Side-chain changes in an antibody Fv modelled against a molybdopterin synthase sulfur carrier subunit

A site assembled from loops, strands and a stretch of helix presents charged groups, exposed backbone and nonpolar side chains close together, and a binder must compensate for the water it strips from each polar group. The site here lies on the molybdopterin synthase sulfur carrier subunit from Actinomycetota. All structures are computed, and every effect on binding is a prediction rather than a measurement.

Target sequence: MATLRLFAQARDAAGTSSETFEADTVGGVLDQATEQFGDLFGQILGASKVWCNGEPADSATPVNANDEVAVLPPVSGG

Starting Fv: VH: QVQLVQSGAEVKKPGASVKVSCKASGYTFIYYAINWVRQAPGQGLEWMGEIIMFFGVAYYDEKFQGRVTMTRDTSISTAYMELSRLRSDDTAVYYCARASDSDYDSLYYWGQGTTVTVSS VL: DIQMTQSPSFLSASVGDRVTITCRASQSIRDVLAWYQQKPEKAPKRLIYKASTLDSGVPSRFSGSGSGTEFTLTISSLQPEDFATYYCQQSPGASLTFGQGTKLEIK

Predicted structure:
């Protein structure tokens, strides 16, 4: 179970600042999150930076139970 | 043991700026956001924003947009909050705070607070 | 953003009384709610997170309940050291939001 951390409008759209998901990649985490949180979250995610354990990440980046995936929305889009 | 130690009290005139520091110890600084919360005399708690230490990215409550800047210096494990164009109703105690690992949706570790007084 | 309404704003009670403080959210926040105690000239202290989970070292006379939009903090037998202001807080909005507080005075 990887942990998803959410800030600002991503937190607002999701209704939480963190959630856990069972997935093998960052892309898997984000897909399940979009399915759970809905279309508005998916739109915010598309404009956001994504990182995993302090490094920029893409959908193929592998994850495991200790990993943190973060969604950082644009500051000016606040 | 996690500690957040804030800079000392400030007295300012309207129109000035104030910069409050929050020095962290007892944990890996870059892994946790720092939140800033203020409290006017006799009033409730008011969240101002948060800064994500790893990236130095800050998100502000709408009411402070344009007047607040949150920064950090990772080399000395210190977060900063600067509030500009001060008004008398900015008189408050300003706290820095951090979540615990048990719940990222609330604030567990708090600084001692910094009193900022804005008077003409 | 989500509005939090806390009641009552002021409460006076005797040692040994059972007291209840209520917090209502303008929309469902599931169980994403915390309770804080604040004594004069001190930083807030978290008592409860996720609506009902008691922090380590918090006396068992404190309890939290609720989910969705209505939440309560209960002190089952009020003690002299419980004189304080109590705040609820939620996180699901873009901003963290506190209730306006309940000042509890002990007679």
């Amino acid at each position: 179970m990887a942990t998803l951390r959410l800030f600002a409008q991503a937190r607002d759209a999701a209704g939480t600042s963190s959630e856990t998901f069972e997935a093998d990649t960052v892309g898997g985490v984000l897909d399940q999150a979009t399915e759970q949180f809905g279309d508005l979250f998916g739109q915010i995610l598309g404009a956001s930076k994504v990182w995993c354990n302090g490094e920029p990440a893409d959908s193929a980046t592998p994850v495991n139970a200790n990993d943190e995936v973060a969604v950082l929305p644009p500051v000016s889009g606040g | 043991q996690v500690q957040l130690v804030q800079s000392g009290a400030e007295v300012k005139k309207p129109g000035a700026s104030v910069k409050v520091s929050c020095k962290a110890s007892g944990y890996t600084f870059i892994y946790y956001a720092i939140n800033w919360v203020r409290q006017a005399p006799g009033q409730g708690l008011e969240w101002m924003g948060e800064i994500i230490m790893f990236f130095g990215v800050a998100y502000y409550d709408e009411k402070f947009q344009g007047r607040v800047t949150m920064t950090r210096d990772t080399s000395i494990s210190t977060a900063y909050m600067e509030l500009s164009r001060l008004r008398s109703d900015d008189t408050a105690v300003y706290y820095c705070a951090r979540a615990s690992d048990s719940d990222y949706d609330s604030l567990y570790y708090w600084g001692q607070g910094t009193t900022v007084t804005v008077s003409s | 953003d989500i509005q939090m309404t806390q009641s009552p704003s002021f409460l006076s009670a005797s040692v040994g009384d059972r007291v209840t403080i209520t917090c209502r959210a303008s929309q469902s926040i599931r169980d994403v709610l915390a309770w804080y105690q604040q004594k004069p000239e001190k930083a807030p202290k978290r008592l409860i997170y996720k609506a009902s989970t008691l922090d380590s070292g918090v006396p068992s006379r404190f309890s939290g309940s609720g989910s969705g939009t209505e939440f309560t903090l209960t002190i089952s037998s009020l003690q002299p050291e419980d004189f304080a202001t109590y705040y609820c807080q939620q996180s699901p909005g873009a901003s963290l939001t506190f209730g306006q507080g309940t000042k509890l005075e002990i007679k």

The prefixes H: and L: mark the antibody's heavy and light chains, each numbered sequentially, and unprefixed residues belong to the target. Each mutant is made from, and compared with, the best design so far, called the reference.

It would seem that H:Asp105Asn/L:Pro92Ser raises predicted affinity. The starting Fv has no reliable placement on the target, whereas here H:Asn105 in CDR-H3 hydrogen-bonds to Thr16 and Ser17, and L:Ser92 in CDR-L3 lies against Gly15 and hydrogen-bonds to its backbone. Neutral hydrogen-bond donors plausibly suit this target loop, although the two contributions cannot be separated. The mutant becomes the reference.

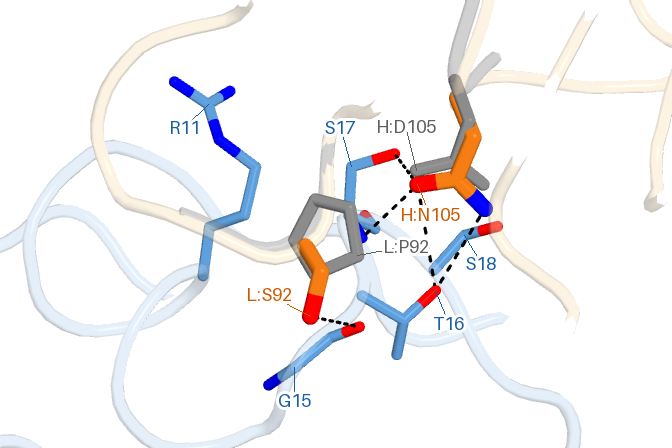
H:Asp105Asn/L:Pro92Ser near Gly15, Thr16 and Ser17, with old side chains gray, new ones orange and target residues blue. In every panel, a dashed line is a polar contact in that particular model; the text follows the consensus of the predictions, so the two can differ.

Following H:Phe54Leu/L:Ser91Gly, the modelled complex is more stable. In CDR-H2, leucine keeps the contact that H:Phe54 makes with Gly54 but gives up Trp51. L:Gly91, like the serine before it, only grazes Arg11, Thr16 and Ser17. These contacts do not explain the gain. Both changes are carried forward.

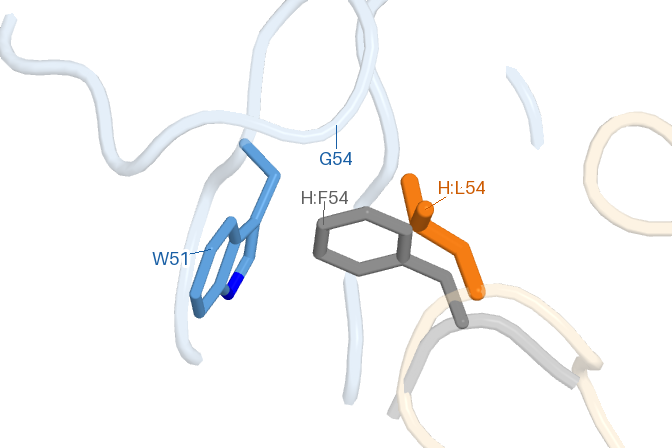
H:Phe54Leu beside target Trp51 and Gly54.

Predicted affinity after H:Glu50Asp stands far below that of the reference. H:Glu50 in CDR-H2 forms a salt bridge with Arg11, and the mutant cannot be placed with confidence. Aspartate keeps the charge but is one methylene shorter, which suggests that reach matters. Glutamate stays.

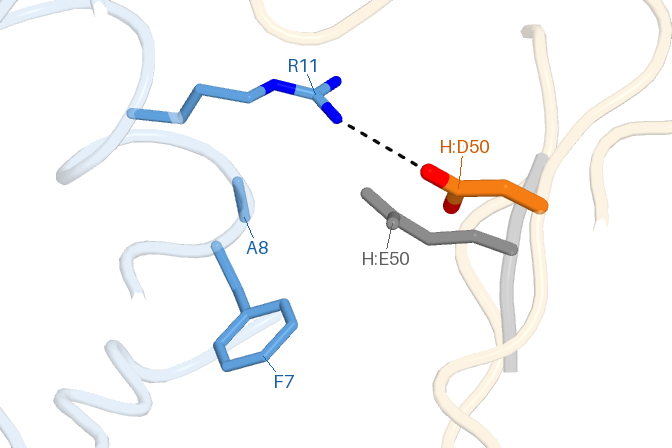
H:Glu50Asp with target Phe7, Ala8 and Arg11.

H:Tyr31Phe/H:Tyr104Lys appears to lower computed affinity. In CDR-H1, H:Tyr31 brushes Arg5, while phenylalanine makes no lasting contact. In CDR-H3, H:Lys104 preserves the tyrosine's packing against Arg5 and Ser18 and its main-chain hydrogen bond to Ser17, but brings a positive charge near Arg5. Either the missing H:Tyr31 hydroxyl or repulsion could be responsible, and the pair is dropped.

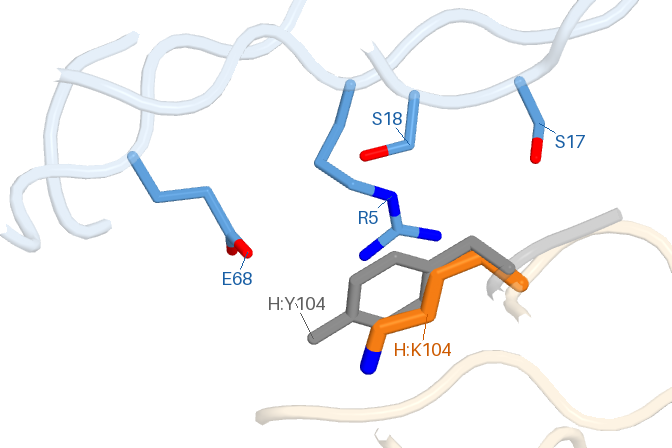
H:Tyr104Lys with target Arg5, Ser17, Ser18 and Glu68.

With H:Ile30Leu/H:Tyr59Ile, the complex is predicted to be much less stable. H:Ile30 in CDR-H1 has no persistent partner, but H:Tyr59 in CDR-H2 rests against Phe7, Ala8 and Pro73 and hydrogen-bonds to the Pro73 backbone. The mutant has no well-defined binding mode, more probably because it lacks the tyrosine's ring and hydroxyl. The reference is unchanged.

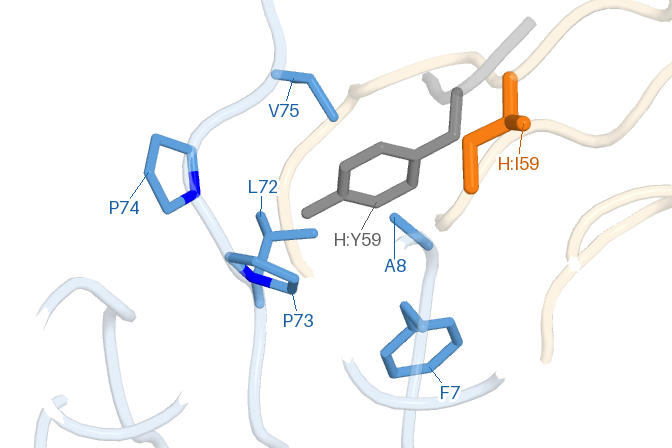
H:Tyr59Ile with target Phe7, Ala8 and Pro73.

Expected affinity after L:Gly93Lys is about level with that of the reference. The glycine's main-chain hydrogen bond to Arg11 gives way to lysine packing against Asp12. The L:Gly91 backbone now bonds to Arg11, and that of L:Ala94 switches from Arg11 to Asp12. Meanwhile, the H:Glu50 salt bridge and the packing of H:Tyr59 against Pro73 are lost. Gains and losses seem to cancel, and glycine is retained.

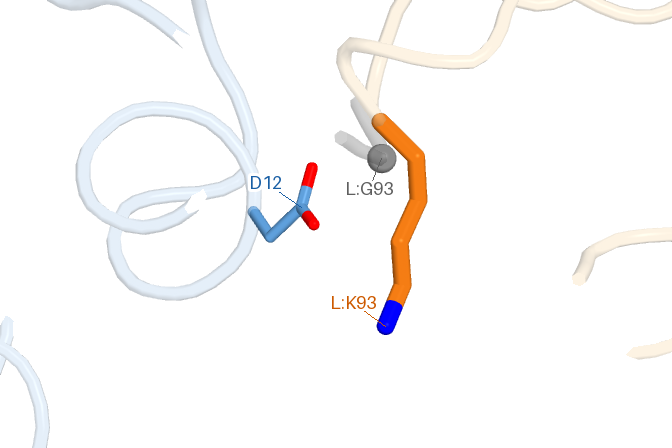
L:Gly93Lys beside target Asp12.

It would seem that H:Tyr31Phe/H:Tyr59Ile leaves predicted affinity far lower. The light contact with Arg5 and the packing around Pro73 are replaced by no dependable arrangement. Both mutants containing H:Tyr59Ile behave this way, whereas H:Tyr31Phe allows a defined complex when paired with H:Tyr104Lys. This implicates the loss of H:Tyr59 without isolating it. Neither change is kept.

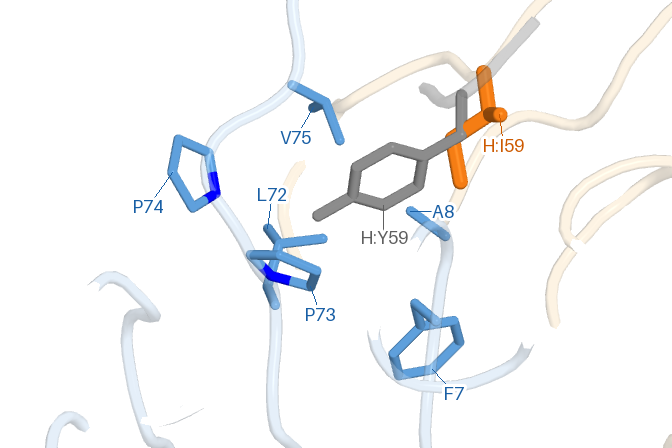
H:Tyr59Ile with target Phe7, Ala8 and the stretch from Leu72 to Val75.

Following H:Tyr32Ser, the modelled complex gains stability. Neither residue at this CDR-H1 position touches the target consistently, but the neighbours gain contacts: H:Ile30 meets Asn53 and Glu68, and the H:Tyr31 backbone hydrogen-bonds to Arg5. Removing a bulky ring may let the loop settle closer to the target. This mutant becomes the reference.

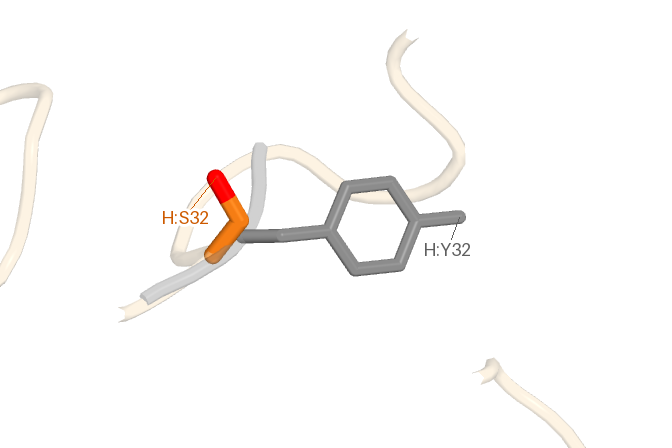
H:Tyr32Ser, with no target residue close enough to be drawn.

Computed affinity after H:Asn105Leu falls far below that of the reference. The asparagine hydrogen-bonds to Thr16 and Ser17, including the Ser17 backbone, and with leucine no convincing complex emerges. Leucine is similar in size but has no side-chain donor or acceptor, so the amide is probably what matters. The change is discarded.

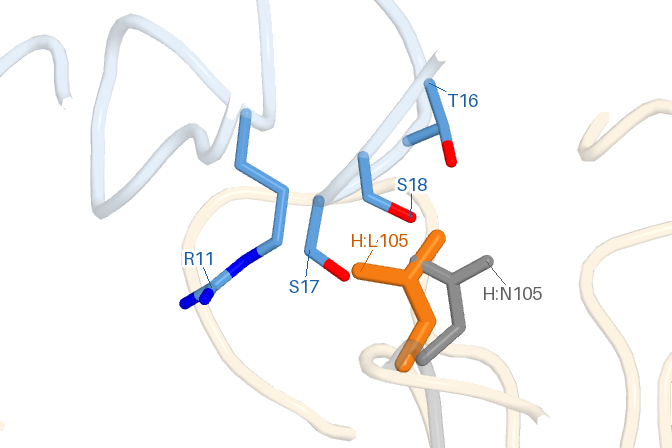
H:Asn105Leu laid onto the earlier design's pose, near target Thr16 and Ser17.

H:Asn105Tyr appears to leave predicted affinity much lower as well. The binding mode is again unresolved. Tyrosine can form hydrogen bonds, but its hydroxyl sits at the end of a large, rigid ring, presumably too far out to replace the amide at Thr16 and Ser17. Asparagine remains.

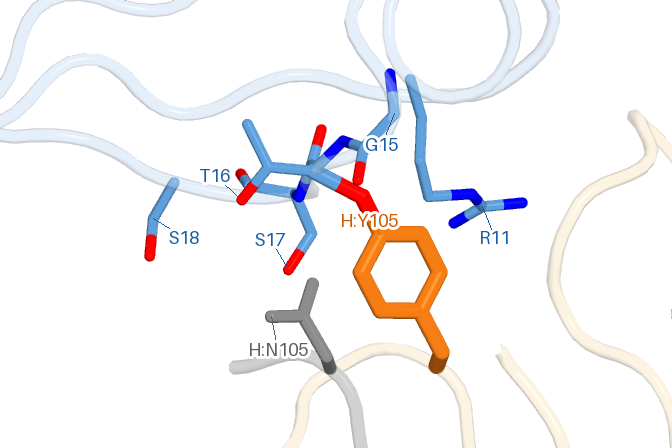
H:Asn105Tyr with target Arg11, Thr16 and Ser17.

After H:Glu50Leu/H:Tyr104Gln, the complex is expected to be far less stable. Leucine cannot form the salt bridge to Arg11, glutamine removes the ring that lies against Arg5 and Ser18, and the mutant has no trustworthy placement. Given the result for H:Glu50Asp, losing the bridge could suffice, which leaves the effect of glutamine unknown. Both changes are set aside.

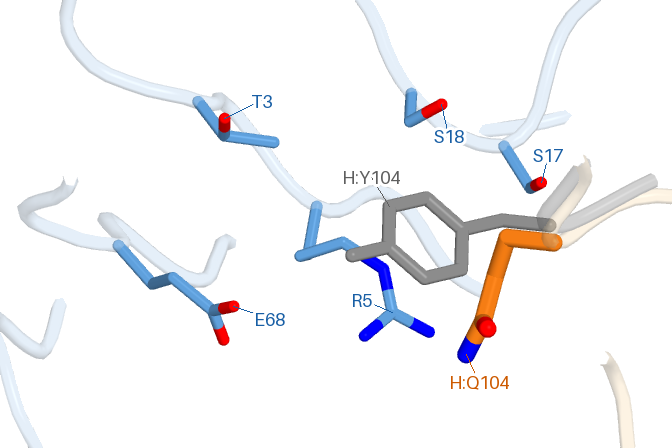
H:Tyr104Gln laid onto the earlier design's pose, near target Arg5, Ser17 and Ser18.

Modelled affinity after L:Ser92Asp/L:Ala94Trp stands far below that of the reference. Beforehand, L:Ser92 hydrogen-bonds to the Gly15 backbone, while L:Ala94 touches Ala8 and bonds to Arg11 through its main chain. The mutant's contacts cannot be assigned reliably. Either added charge or added bulk could disrupt this close approach of CDR-L3, and neither change is adopted.

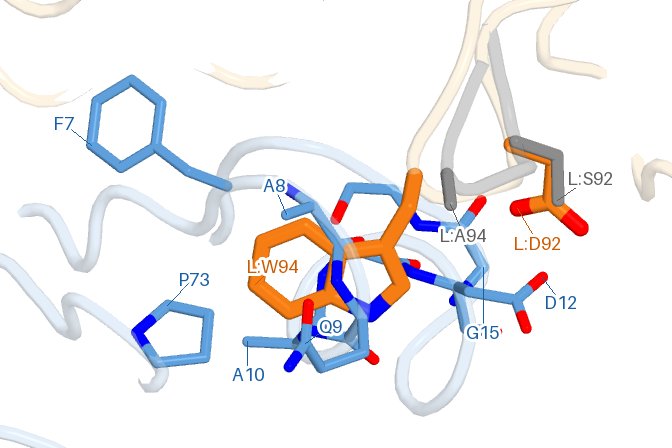
L:Ser92Asp/L:Ala94Trp laid onto the earlier design's pose, near target Ala8, Arg11, Asp12 and Gly15.

On its own, L:Ser92Asp would seem to reduce predicted affinity sharply. The Fv again lacks a settled position, so tryptophan is not needed to explain the preceding loss. Serine can donate a hydrogen bond to the Gly15 backbone, whereas a carboxylate cannot and may be repelled by the carbonyl oxygen. Serine is kept.

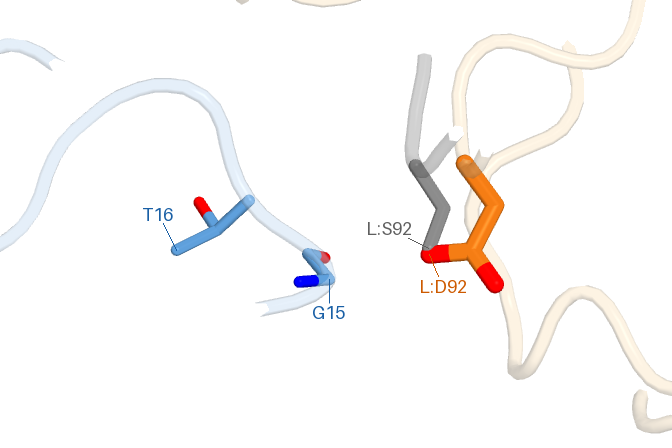
L:Ser92Asp beside target Gly15 and Thr16.

Following H:Tyr104Lys alone, the computed complex is more stable. Like tyrosine, lysine lies against Arg5 and Ser18 and keeps the main-chain bond to Ser17. Its charge sits close to that of Arg5, so the contacts do not account for the gain. The earlier loss with H:Tyr31Phe/H:Tyr104Lys may therefore reflect the phenylalanine, although the background now also includes H:Ser32. Lysine enters the reference.

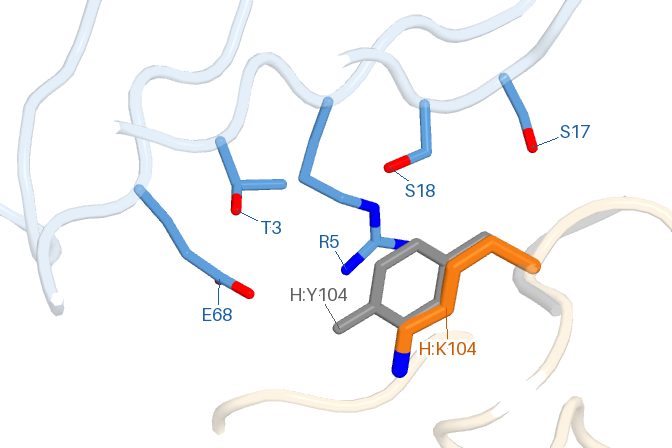
H:Tyr104Lys with target Thr3, Arg5, Ser17, Ser18 and Glu68.

Predicted affinity after H:Ile30Leu/H:Leu54Phe stands above that of the reference. In the current reference, H:Ile30 has no persistent contact and H:Leu54 only skims Gly54. Now H:Leu30 rests against Asn53, the restored H:Phe54 lies against Gly54, and the H:Lys104 charge is no longer close to Arg5. Closer packing and reduced repulsion may both help, but neither change can be credited alone. Both are kept.

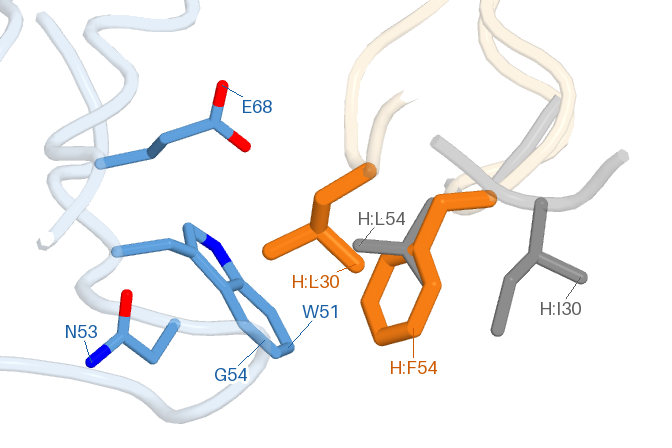
H:Ile30Leu/H:Leu54Phe near target Trp51, Asn53, Gly54 and Glu68, with the old binder laid onto the new pose.

This mutant is the best design overall, with a confidently modelled interface and far better predicted binding than the starting Fv. It carries H:Ile30Leu/H:Tyr32Ser/H:Tyr104Lys/H:Asp105Asn and L:Ser91Gly/L:Pro92Ser.

Final Fv: VH: QVQLVQSGAEVKKPGASVKVSCKASGYTFLYSAINWVRQAPGQGLEWMGEIIMFFGVAYYDEKFQGRVTMTRDTSISTAYMELSRLRSDDTAVYYCARASDSDKNSLYYWGQGTTVTVSS VL: DIQMTQSPSFLSASVGDRVTITCRASQSIRDVLAWYQQKPEKAPKRLIYKASTLDSGVPSRFSGSGSGTEFTLTISSLQPEDFATYYCQQGSGASLTFGQGTKLEIK

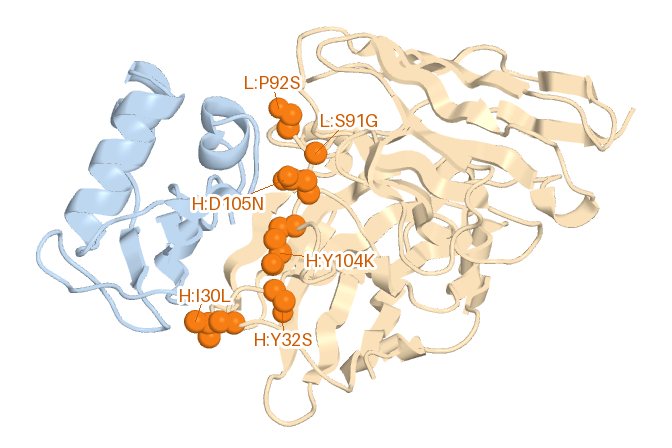
The whole final complex, with the target pale blue, the binder pale orange and side chains that differ from the start shown as orange spheres.

Against this target, the predictions favor precisely fitted polar groups: a glutamate at H:50 long enough to reach Arg11, a compact amide at H:105 for Thr16 and Ser17, and a small neutral donor at L:92 for the Gly15 backbone. Main-chain bonds from L:Gly93 and L:Ala94 to Arg11 support these, as do bonds from L:Arg30 and framework H:Gln65 to the backbones of Gly15 and Ser76, respectively.

For packing, they favor tyrosine at H:59, against Phe7, Ala8, Pro73 and Val75, and probably at H:31, which covers Arg5, Glu68 and Ala70 and bonds to the backbone of Asn53 and Gly54. They also favor small serine at H:32, lysine over tyrosine at H:104 in that background, and H:Leu30 together with H:Phe54. H:Ile52 on Phe7 and H:Phe55 on Trp51, Ala70 and Leu72 add nonpolar contact, though neither is varied. The predictions argue against shortening or neutralizing H:Glu50, putting a nonpolar or bulky residue at H:105, placing an acid at L:92 and, less directly, exchanging H:Tyr59 for an aliphatic side chain.